The starting design is a nanobody (VHH) of 124 residues, and its target is a calponin-homology (CH) domain-containing protein from Amniota. It has no well-defined resting place on the target, so none of its initial contacts can be relied on. All structures and outcomes described here are computed, and none has been measured in the laboratory.

Target sequence: MNPEEQIVTWLISLGVLNSPKKIVDDPEGFLKTSLKDGTVLCKLINRLLPGSAEKYCLEPKNEADCISNIEEFLKGCALLKVEVFDPHDLYTGDQFFKVLSTLTAVNKATEGFTLCFAVM

Starting nanobody: QVQLQESGGGLEQAGDSLRLSCAASGLPASDYDDGWFRQAPGKEREFVAYINSDGSYTYYTNSVKGRFTISRDNAKNTVYLQMNSLKPEDTAVYYCARDGESIVHFLRQEPQYWGQGTQVTVSS

Predicted starting complex, target first:
Amino acid sequence: MNPEEQIVTWLISLGVLNSPKKIVDDPEGFLKTSLKDGTVLCKLINRLLPGSAEKYCLEPKNEADCISNIEEFLKGCALLKVEVFDPHDLYTGDQFFKVLSTLTAVNKATEGFTLCFAVM
Amino acid sequence: QVQLQESGGGLEQAGDSLRLSCAASGLPASDYDDGWFRQAPGKEREFVAYINSDGSYTYYTNSVKGRFTISRDNAKNTVYLQMNSLKPEDTAVYYCARDGESIVHFLRQEPQYWGQGTQVTVSS
Repeated sequence: MNPEEQIVTWLISLGVLNSPKKIVDDPEGFLKTSLKDGTVLCKLINRLLPGSAEKYCLEPKNEADCISNIEEFLKGCALLKVEVFDPHDLYTGDQFFKVLSTLTAVNKATEGFTLCFAVM
Repeated sequence: QVQLQESGGGLEQAGDSLRLSCAASGLPASDYDDGWFRQAPGKEREFVAYINSDGSYTYYTNSVKGRFTISRDNAKNTVYLQMNSLKPEDTAVYYCARDGESIVHFLRQEPQYWGQGTQVTVSS
């Protein structure tokens, strides 16, 4: 399974991304669209590190809202000491491999966190 | 030389409050995250609370949420645990810990530096 498919599966399993009704032909394109406004990423980091992206825009309306949400996610990534991307790498999609690299690192750094936090 | 020294432990009644302090030396506060762990008799040591280096993020184990508050004073290189509404179940040796990597080390119980512990006893 390639990294894009692994990330899609992971985000669906955490409940931060809805399972698509159809087979996803283009997992990277699906992620670019799904993650662009930063809301899924803020939900993700809050699920992994509760309260880490507490104030984010639930219904972003413009570029500034989207960038602000992505920045909230990246603040949470700093707690994990994983490499981060520039918010515009996600918003424009131009350097999306950096986004995938960060998400892969977050997944690895937080392996098992949801189970540990659930039983604490 | 690196040292973490807890203080403020003691015997309390259920419902009382207590504040623990952890004085650090040999390491600059701004480069490190801190946390508290506890170990009850016959039990494994467990995570209690975490605070990052600038104090902007805190995290607590479920059994202490709303009752305990971790804080830090980087100018004094000191970390605190304010313990309110104490319960007999809070009886343990409390350890402060410090680590320069990430929150992950605290949650996996692998912080680099440990204090020697302070006893907290809560009677009914």

Numbering runs sequentially along each chain rather than following an antibody scheme. Mutations are always in the nanobody, and each mutant is built on and compared with the working design, the best one so far.

## Mutant 1: R108W

R108W, in CDR3, is predicted to be deleterious. Exchanging a flexible positive side chain for a bulky aromatic one leaves the pose uncertain, with no dependable contacts to explain the loss.

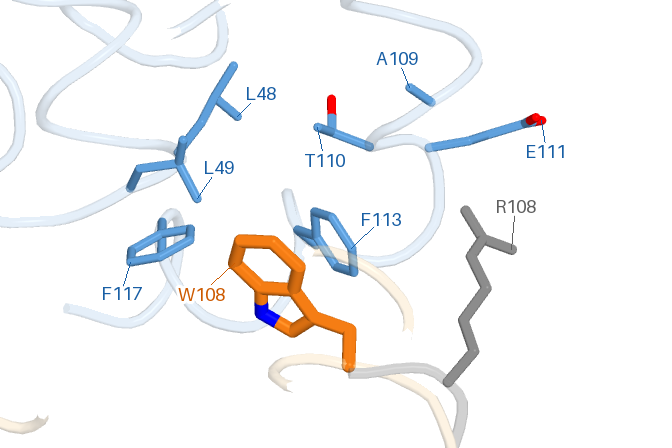
R108W near target Leu48, Phe113 and Phe117, with the old side chain in gray, the new one in orange and target residues in blue. Dashes in these pictures mark polar contacts in a single prediction; the description keeps to bonds found in a majority of the models.

## Mutant 2: V104L

V104L, also in CDR3, leaves predicted affinity about the same. The model does now place the nanobody, with the longer leucine against target Leu80, Ala109, Thr110 and Phe113. This largely nonpolar patch suits leucine chemically, but without a gain the mutation is not kept.

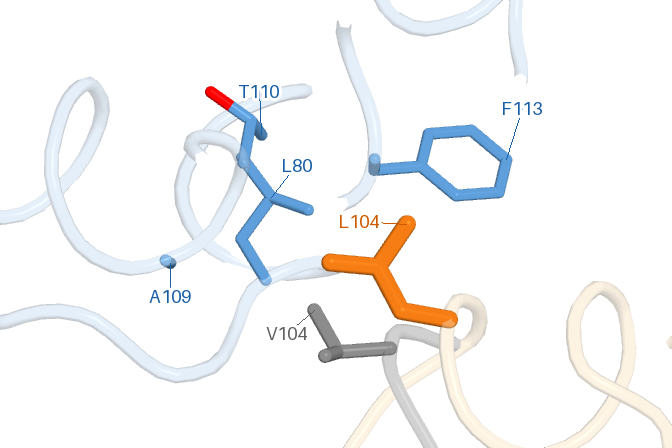
V104L with target Leu80, Ala109, Thr110 and Phe113.

## Mutant 3: S102A and I103M

The CDR3 pair S102A and I103M gives a poorer predicted binder. One removes a hydroxyl and the other replaces a branched side chain with a flexible one. The pose remains unresolved, and their effects cannot be separated.

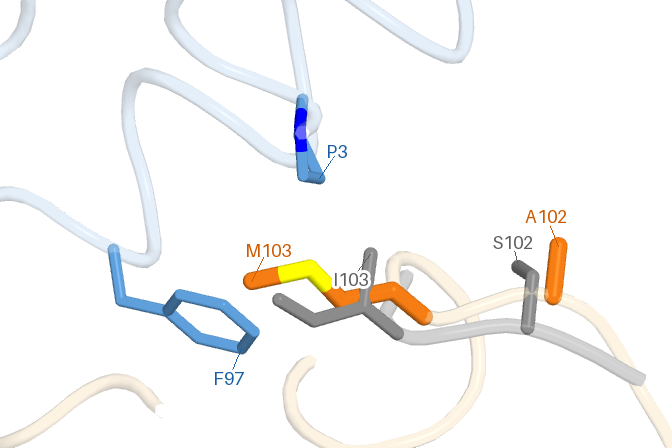
S102A and I103M near target Pro3 and Phe97, with the old binder overlaid on the new pose.

## Mutant 4: Y57K, I103F and R108S

With Y57K in CDR2 and I103F and R108S in CDR3, predicted affinity decreases. The mutations move a positive charge and an aromatic ring between loops, but no reliable interface emerges to show which matters.

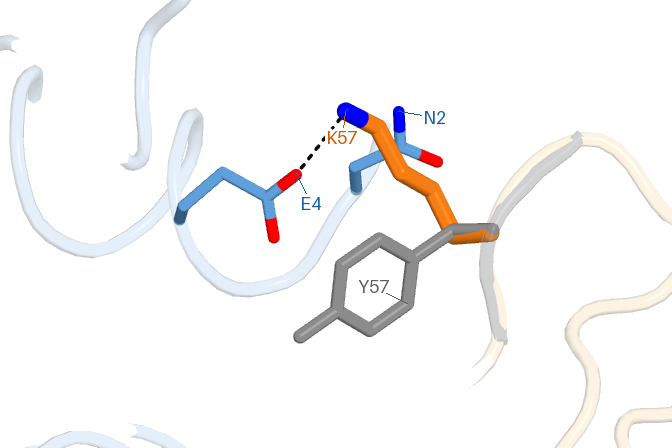
Y57K near target Asn2 and Glu4, with the old binder overlaid on the new pose.

## Mutant 5: Y57W

Y57W lowers predicted affinity. Tryptophan keeps this CDR2 position aromatic while enlarging the ring and dropping the hydroxyl. The placement is still too uncertain to supply a reason.

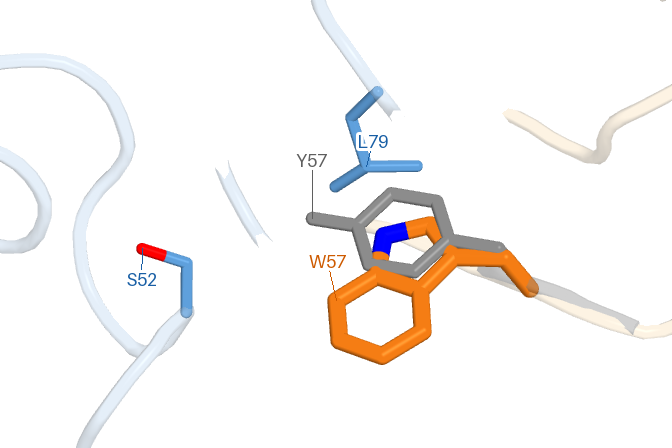
Y57W near target Ser52 and Leu79, with the old binder overlaid on the new pose.

## Mutant 6: Y57K

On its own, Y57K is predicted to be deleterious, and again the nanobody finds no settled position. Since both a larger ring and a charged chain fare worse, tyrosine's particular size and shape may matter here.

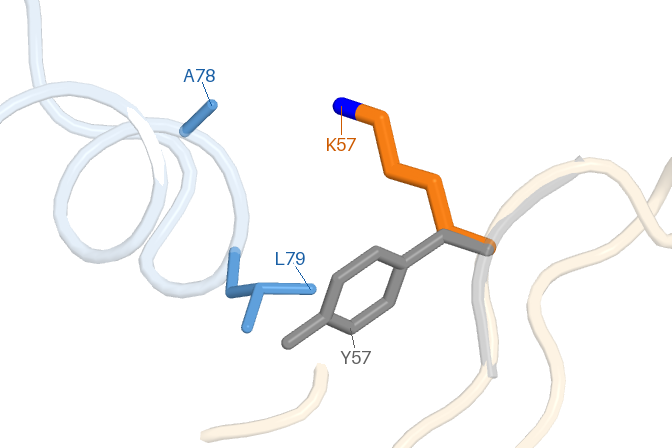
Y57K near target Ala78 and Leu79, with the old binder overlaid on the new pose.

## Mutant 7: S102D

Predicted affinity is lower with S102D, which adds a negative charge to CDR3. No trustworthy pose shows what the aspartate faces, and the starting sequence remains the working design.

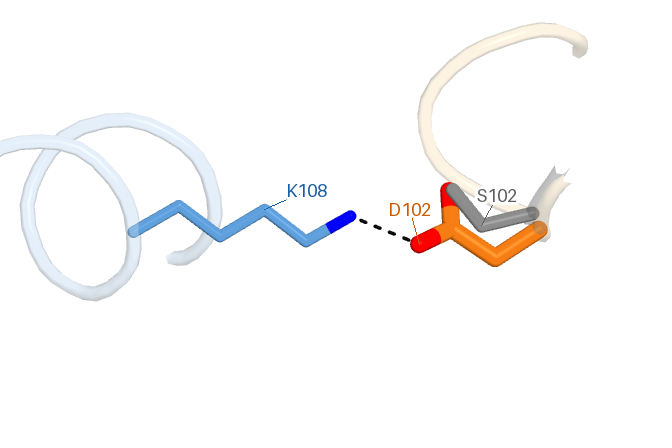
S102D near target Lys108, with the old binder overlaid on the new pose.

## Mutant 8: I103V and L107I

Together, I103V and L107I in CDR3 are predicted to be beneficial. The nanobody now takes a defined position, with Val103 against target Leu49 and Leu79, and Ile107 against target Phe113, Phe117 and Met120.

Both mutations preserve hydrophobic character while adjusting shape, which may help the loop fit these nonpolar surfaces. Neither can be credited alone, and both enter the working design.

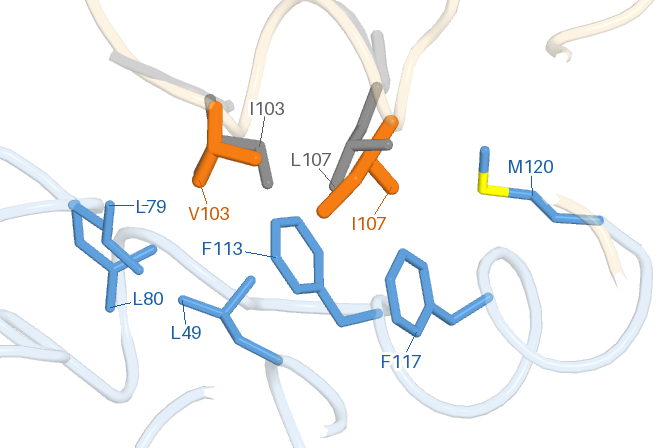
I103V and L107I with target Leu49, Leu79, Leu80, Phe113, Phe117 and Met120.

## Mutant 9: Y50H

Y50H, in CDR2, produces a large increase in predicted affinity. Like the tyrosine before it, the histidine only grazes target Leu79, so its own contacts do not explain the gain.

Elsewhere, nanobody framework residue Lys65 gains a salt bridge with target Glu54. The smaller ring may let the nanobody settle so that these charges meet. Y50H is carried forward.

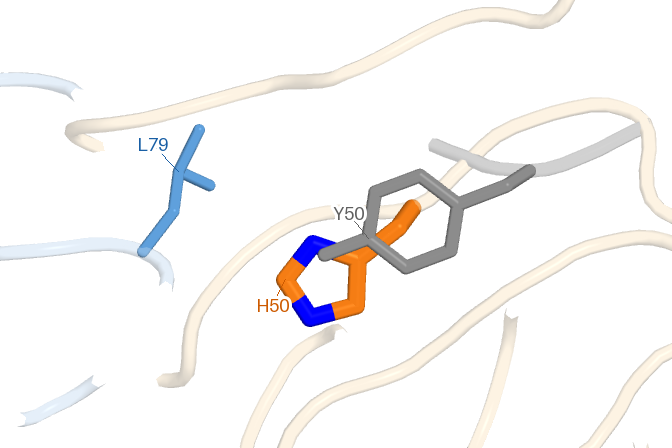
Y50H beside target Leu79.

## Mutant 10: V104T

V104T makes a poorer predicted binder. Threonine rests against target Phe113 just as valine does, but has a hydroxyl in place of a methyl group. A polar group probably gains too little on this nonpolar surface to repay the loss of its surrounding water. Valine stays.

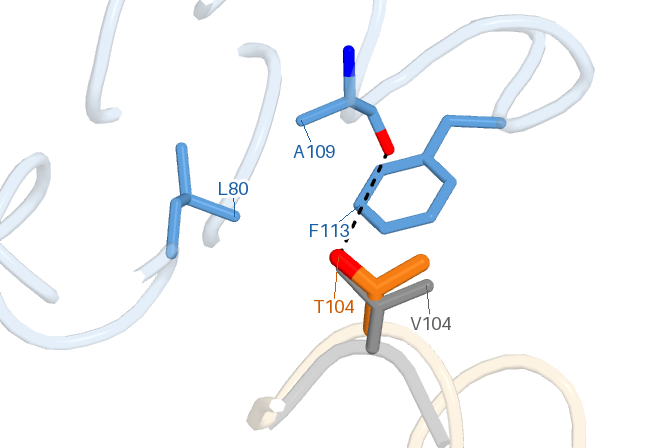
V104T with target Leu80, Ala109 and Phe113.

## Mutant 11: D33E and S102A

Combining D33E in CDR1 with S102A in CDR3 is predicted to be strongly deleterious. In the working design, Asp33 forms a salt bridge with target Lys81, while Ser102 lies against target Leu80 and Lys81. The mutant loses its defined pose altogether.

Glutamate keeps the charge but reaches farther, and alanine lacks serine's hydroxyl. Either could upset the fit around Lys81, and neither is kept.

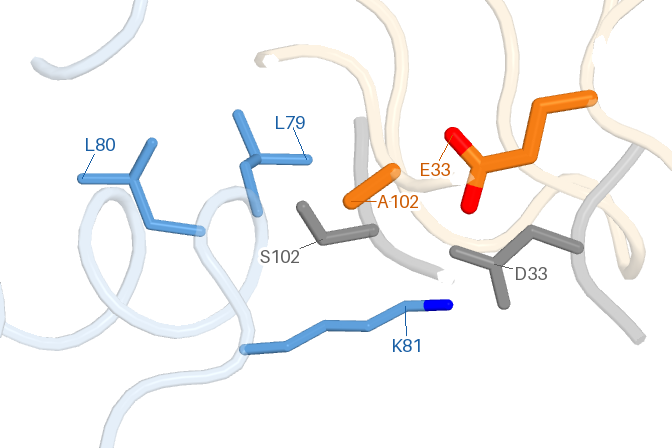
D33E and S102A with target Leu79, Leu80 and Lys81.

## Mutant 12: G100R and R108Q

Predicted affinity decreases with G100R and R108Q, both in CDR3. Gly100 makes only glancing contact with target Lys81, whereas Arg100 hydrogen-bonds to it through its own backbone. Arg108 bonds to the backbone of target Glu111 and lies against Phe113; Gln108 shifts that bond to Gly112 and contacts both Gly112 and Phe113.

A positive charge near Lys81, or the loss of glycine's flexibility, might outweigh the new contacts, though R108Q could also be responsible. The pair is set aside.

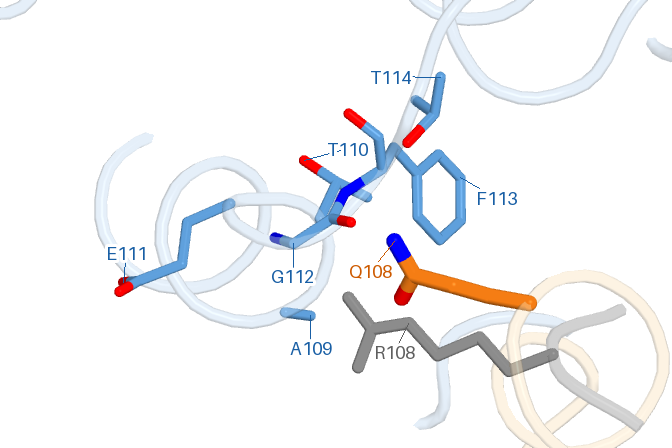
R108Q with target Glu111, Gly112 and Phe113.

## Mutant 13: S56R, V104L and R108Y

S56R in CDR2, with V104L and R108Y in CDR3, gives a better predicted binder. Position 56 has no persistent target contact before or after. Leu104 keeps valine's contact with target Phe113 and extends to Leu80 and Thr110. Tyr108 trades arginine's hydrogen bond to the target Glu111 backbone for one to the Leu48 backbone, and lies against Phe113, Cys116 and Phe117.

Nanobody His105 and Gln109 also come to rest on target Phe113, while Val103 loses a backbone-to-backbone hydrogen bond with target Leu79. Fuller coverage of the hydrophobic surface plausibly explains the gain, but no single mutation earns the credit: V104L alone was predicted to be neutral in the starting background. All three join the working design.

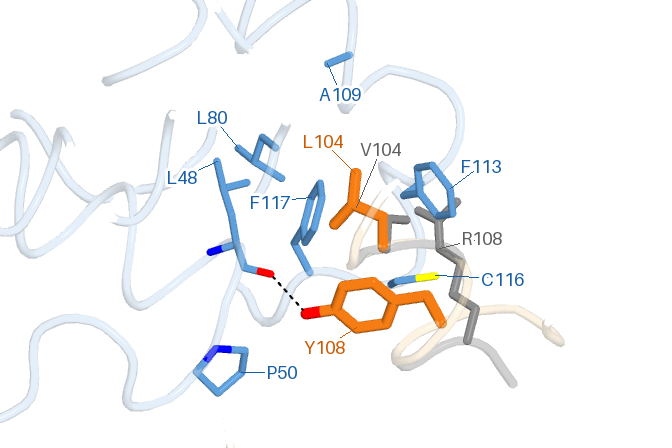
V104L and R108Y with target Leu48, Leu80, Phe113, Cys116 and Phe117, with the old binder overlaid on the new pose.

## Mutant 14: L104Y

With L104Y, predicted affinity is far lower. The nanobody adopts a different pose, taking position 104 away from target Leu80, Thr110 and Phe113. Tyrosine instead meets target Val8, Thr9, Ile12, Pro20 and Ile23 and hydrogen-bonds to the Val24 backbone.

The ring is probably too bulky or polar for the space leucine fills, and new contacts at another site do not compensate. Leucine is retained.

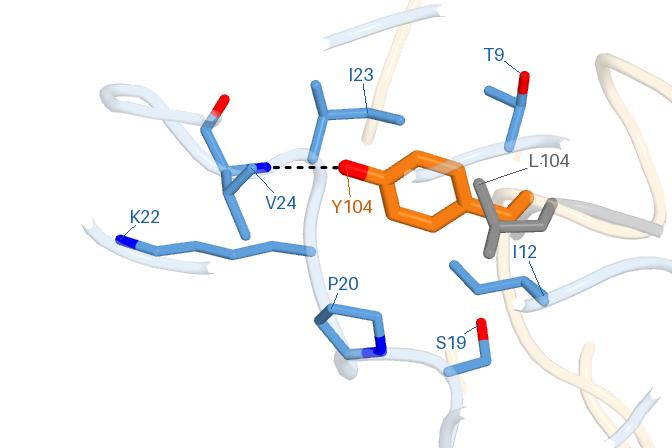
L104Y with target Thr9, Ile12, Pro20, Ile23 and Val24, with the old binder overlaid on the new pose.

## Mutant 15: N52L

N52L, in CDR2, is predicted to be neutral. Asparagine hydrogen-bonds to the backbone of target Ala78 and lies against Leu79; leucine cannot make that bond but packs against both residues.

Nanobody Val103 regains its backbone bond with target Leu79. Meanwhile, nanobody Tyr59 loses contact with Leu79, and Glu101 and Tyr108 lose their hydrogen bonds to target Lys81 and Leu48, respectively. These changes appear to cancel, and asparagine stays.

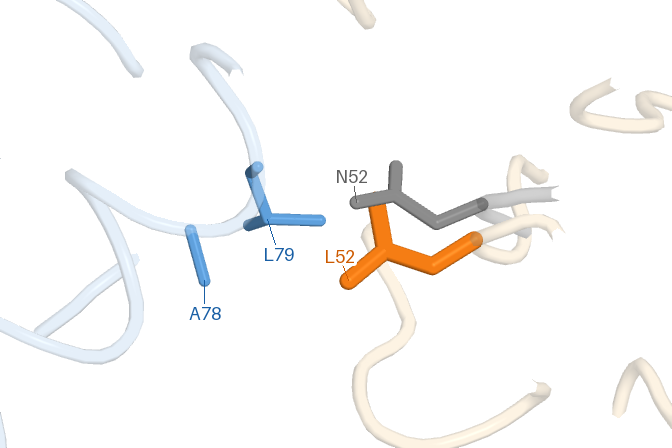
N52L with target Ala78 and Leu79.

## The resulting design

The best design overall is mutant 13, which carries Y50H, S56R, I103V, V104L, L107I and R108Y. Its predicted affinity is far higher than the starting design's, and its interface is modelled with confidence.

Final nanobody: QVQLQESGGGLEQAGDSLRLSCAASGLPASDYDDGWFRQAPGKEREFVAHINSDGRYTYYTNSVKGRFTISRDNAKNTVYLQMNSLKPEDTAVYYCARDGESVLHFIYQEPQYWGQGTQVTVSS

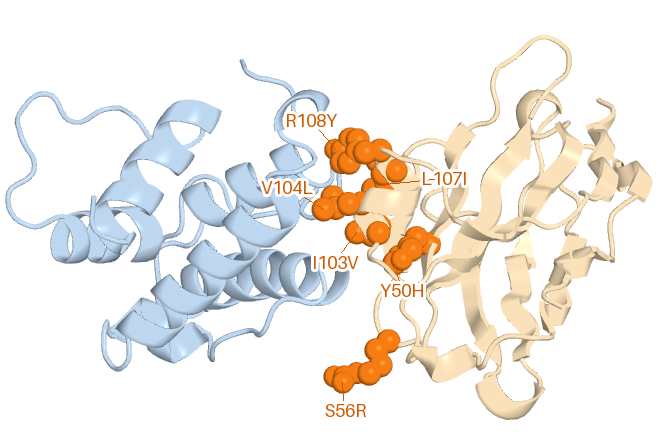
The final complex, with the target in pale blue, the nanobody in pale orange and side chains that differ from the start as orange spheres.

## What this target wants from a binder

The predictions favor a hydrophobic CDR3 surface spanning target Leu49, Leu79, Leu80, Phe113 and Phe117. Compact Val103 meets Leu49 and Leu79, and medium-sized, aliphatic Leu104 reaches Leu80, Thr110 and Phe113. Tyr108 supplies both a ring for packing and a hydrogen bond to the Leu48 backbone, while His105 and Gln109 further cover Phe113.

In CDR2, the predictions favor tyrosines at 57 and 59, which between them cover target Leu49, Pro50, Ser52, Ala78 and Leu79. Position 52 accepts asparagine or leucine. Histidine is strongly preferred to tyrosine at 50, apparently through an indirect effect.

Polar contacts complete the modelled interface. Nanobody Asp33 pairs with target Lys81, supported by the Glu101 backbone and with small Ser102 alongside at target Leu80. Nanobody Lys65 pairs with target Glu54 and bonds to the Gly51 backbone.

The predictions disfavor polar threonine or bulky tyrosine at 104, and the combinations D33E with S102A and G100R with R108Q. They also disfavor lysine or tryptophan at 57, aspartate at 102 and tryptophan at 108, although these were tried only before the pose was defined.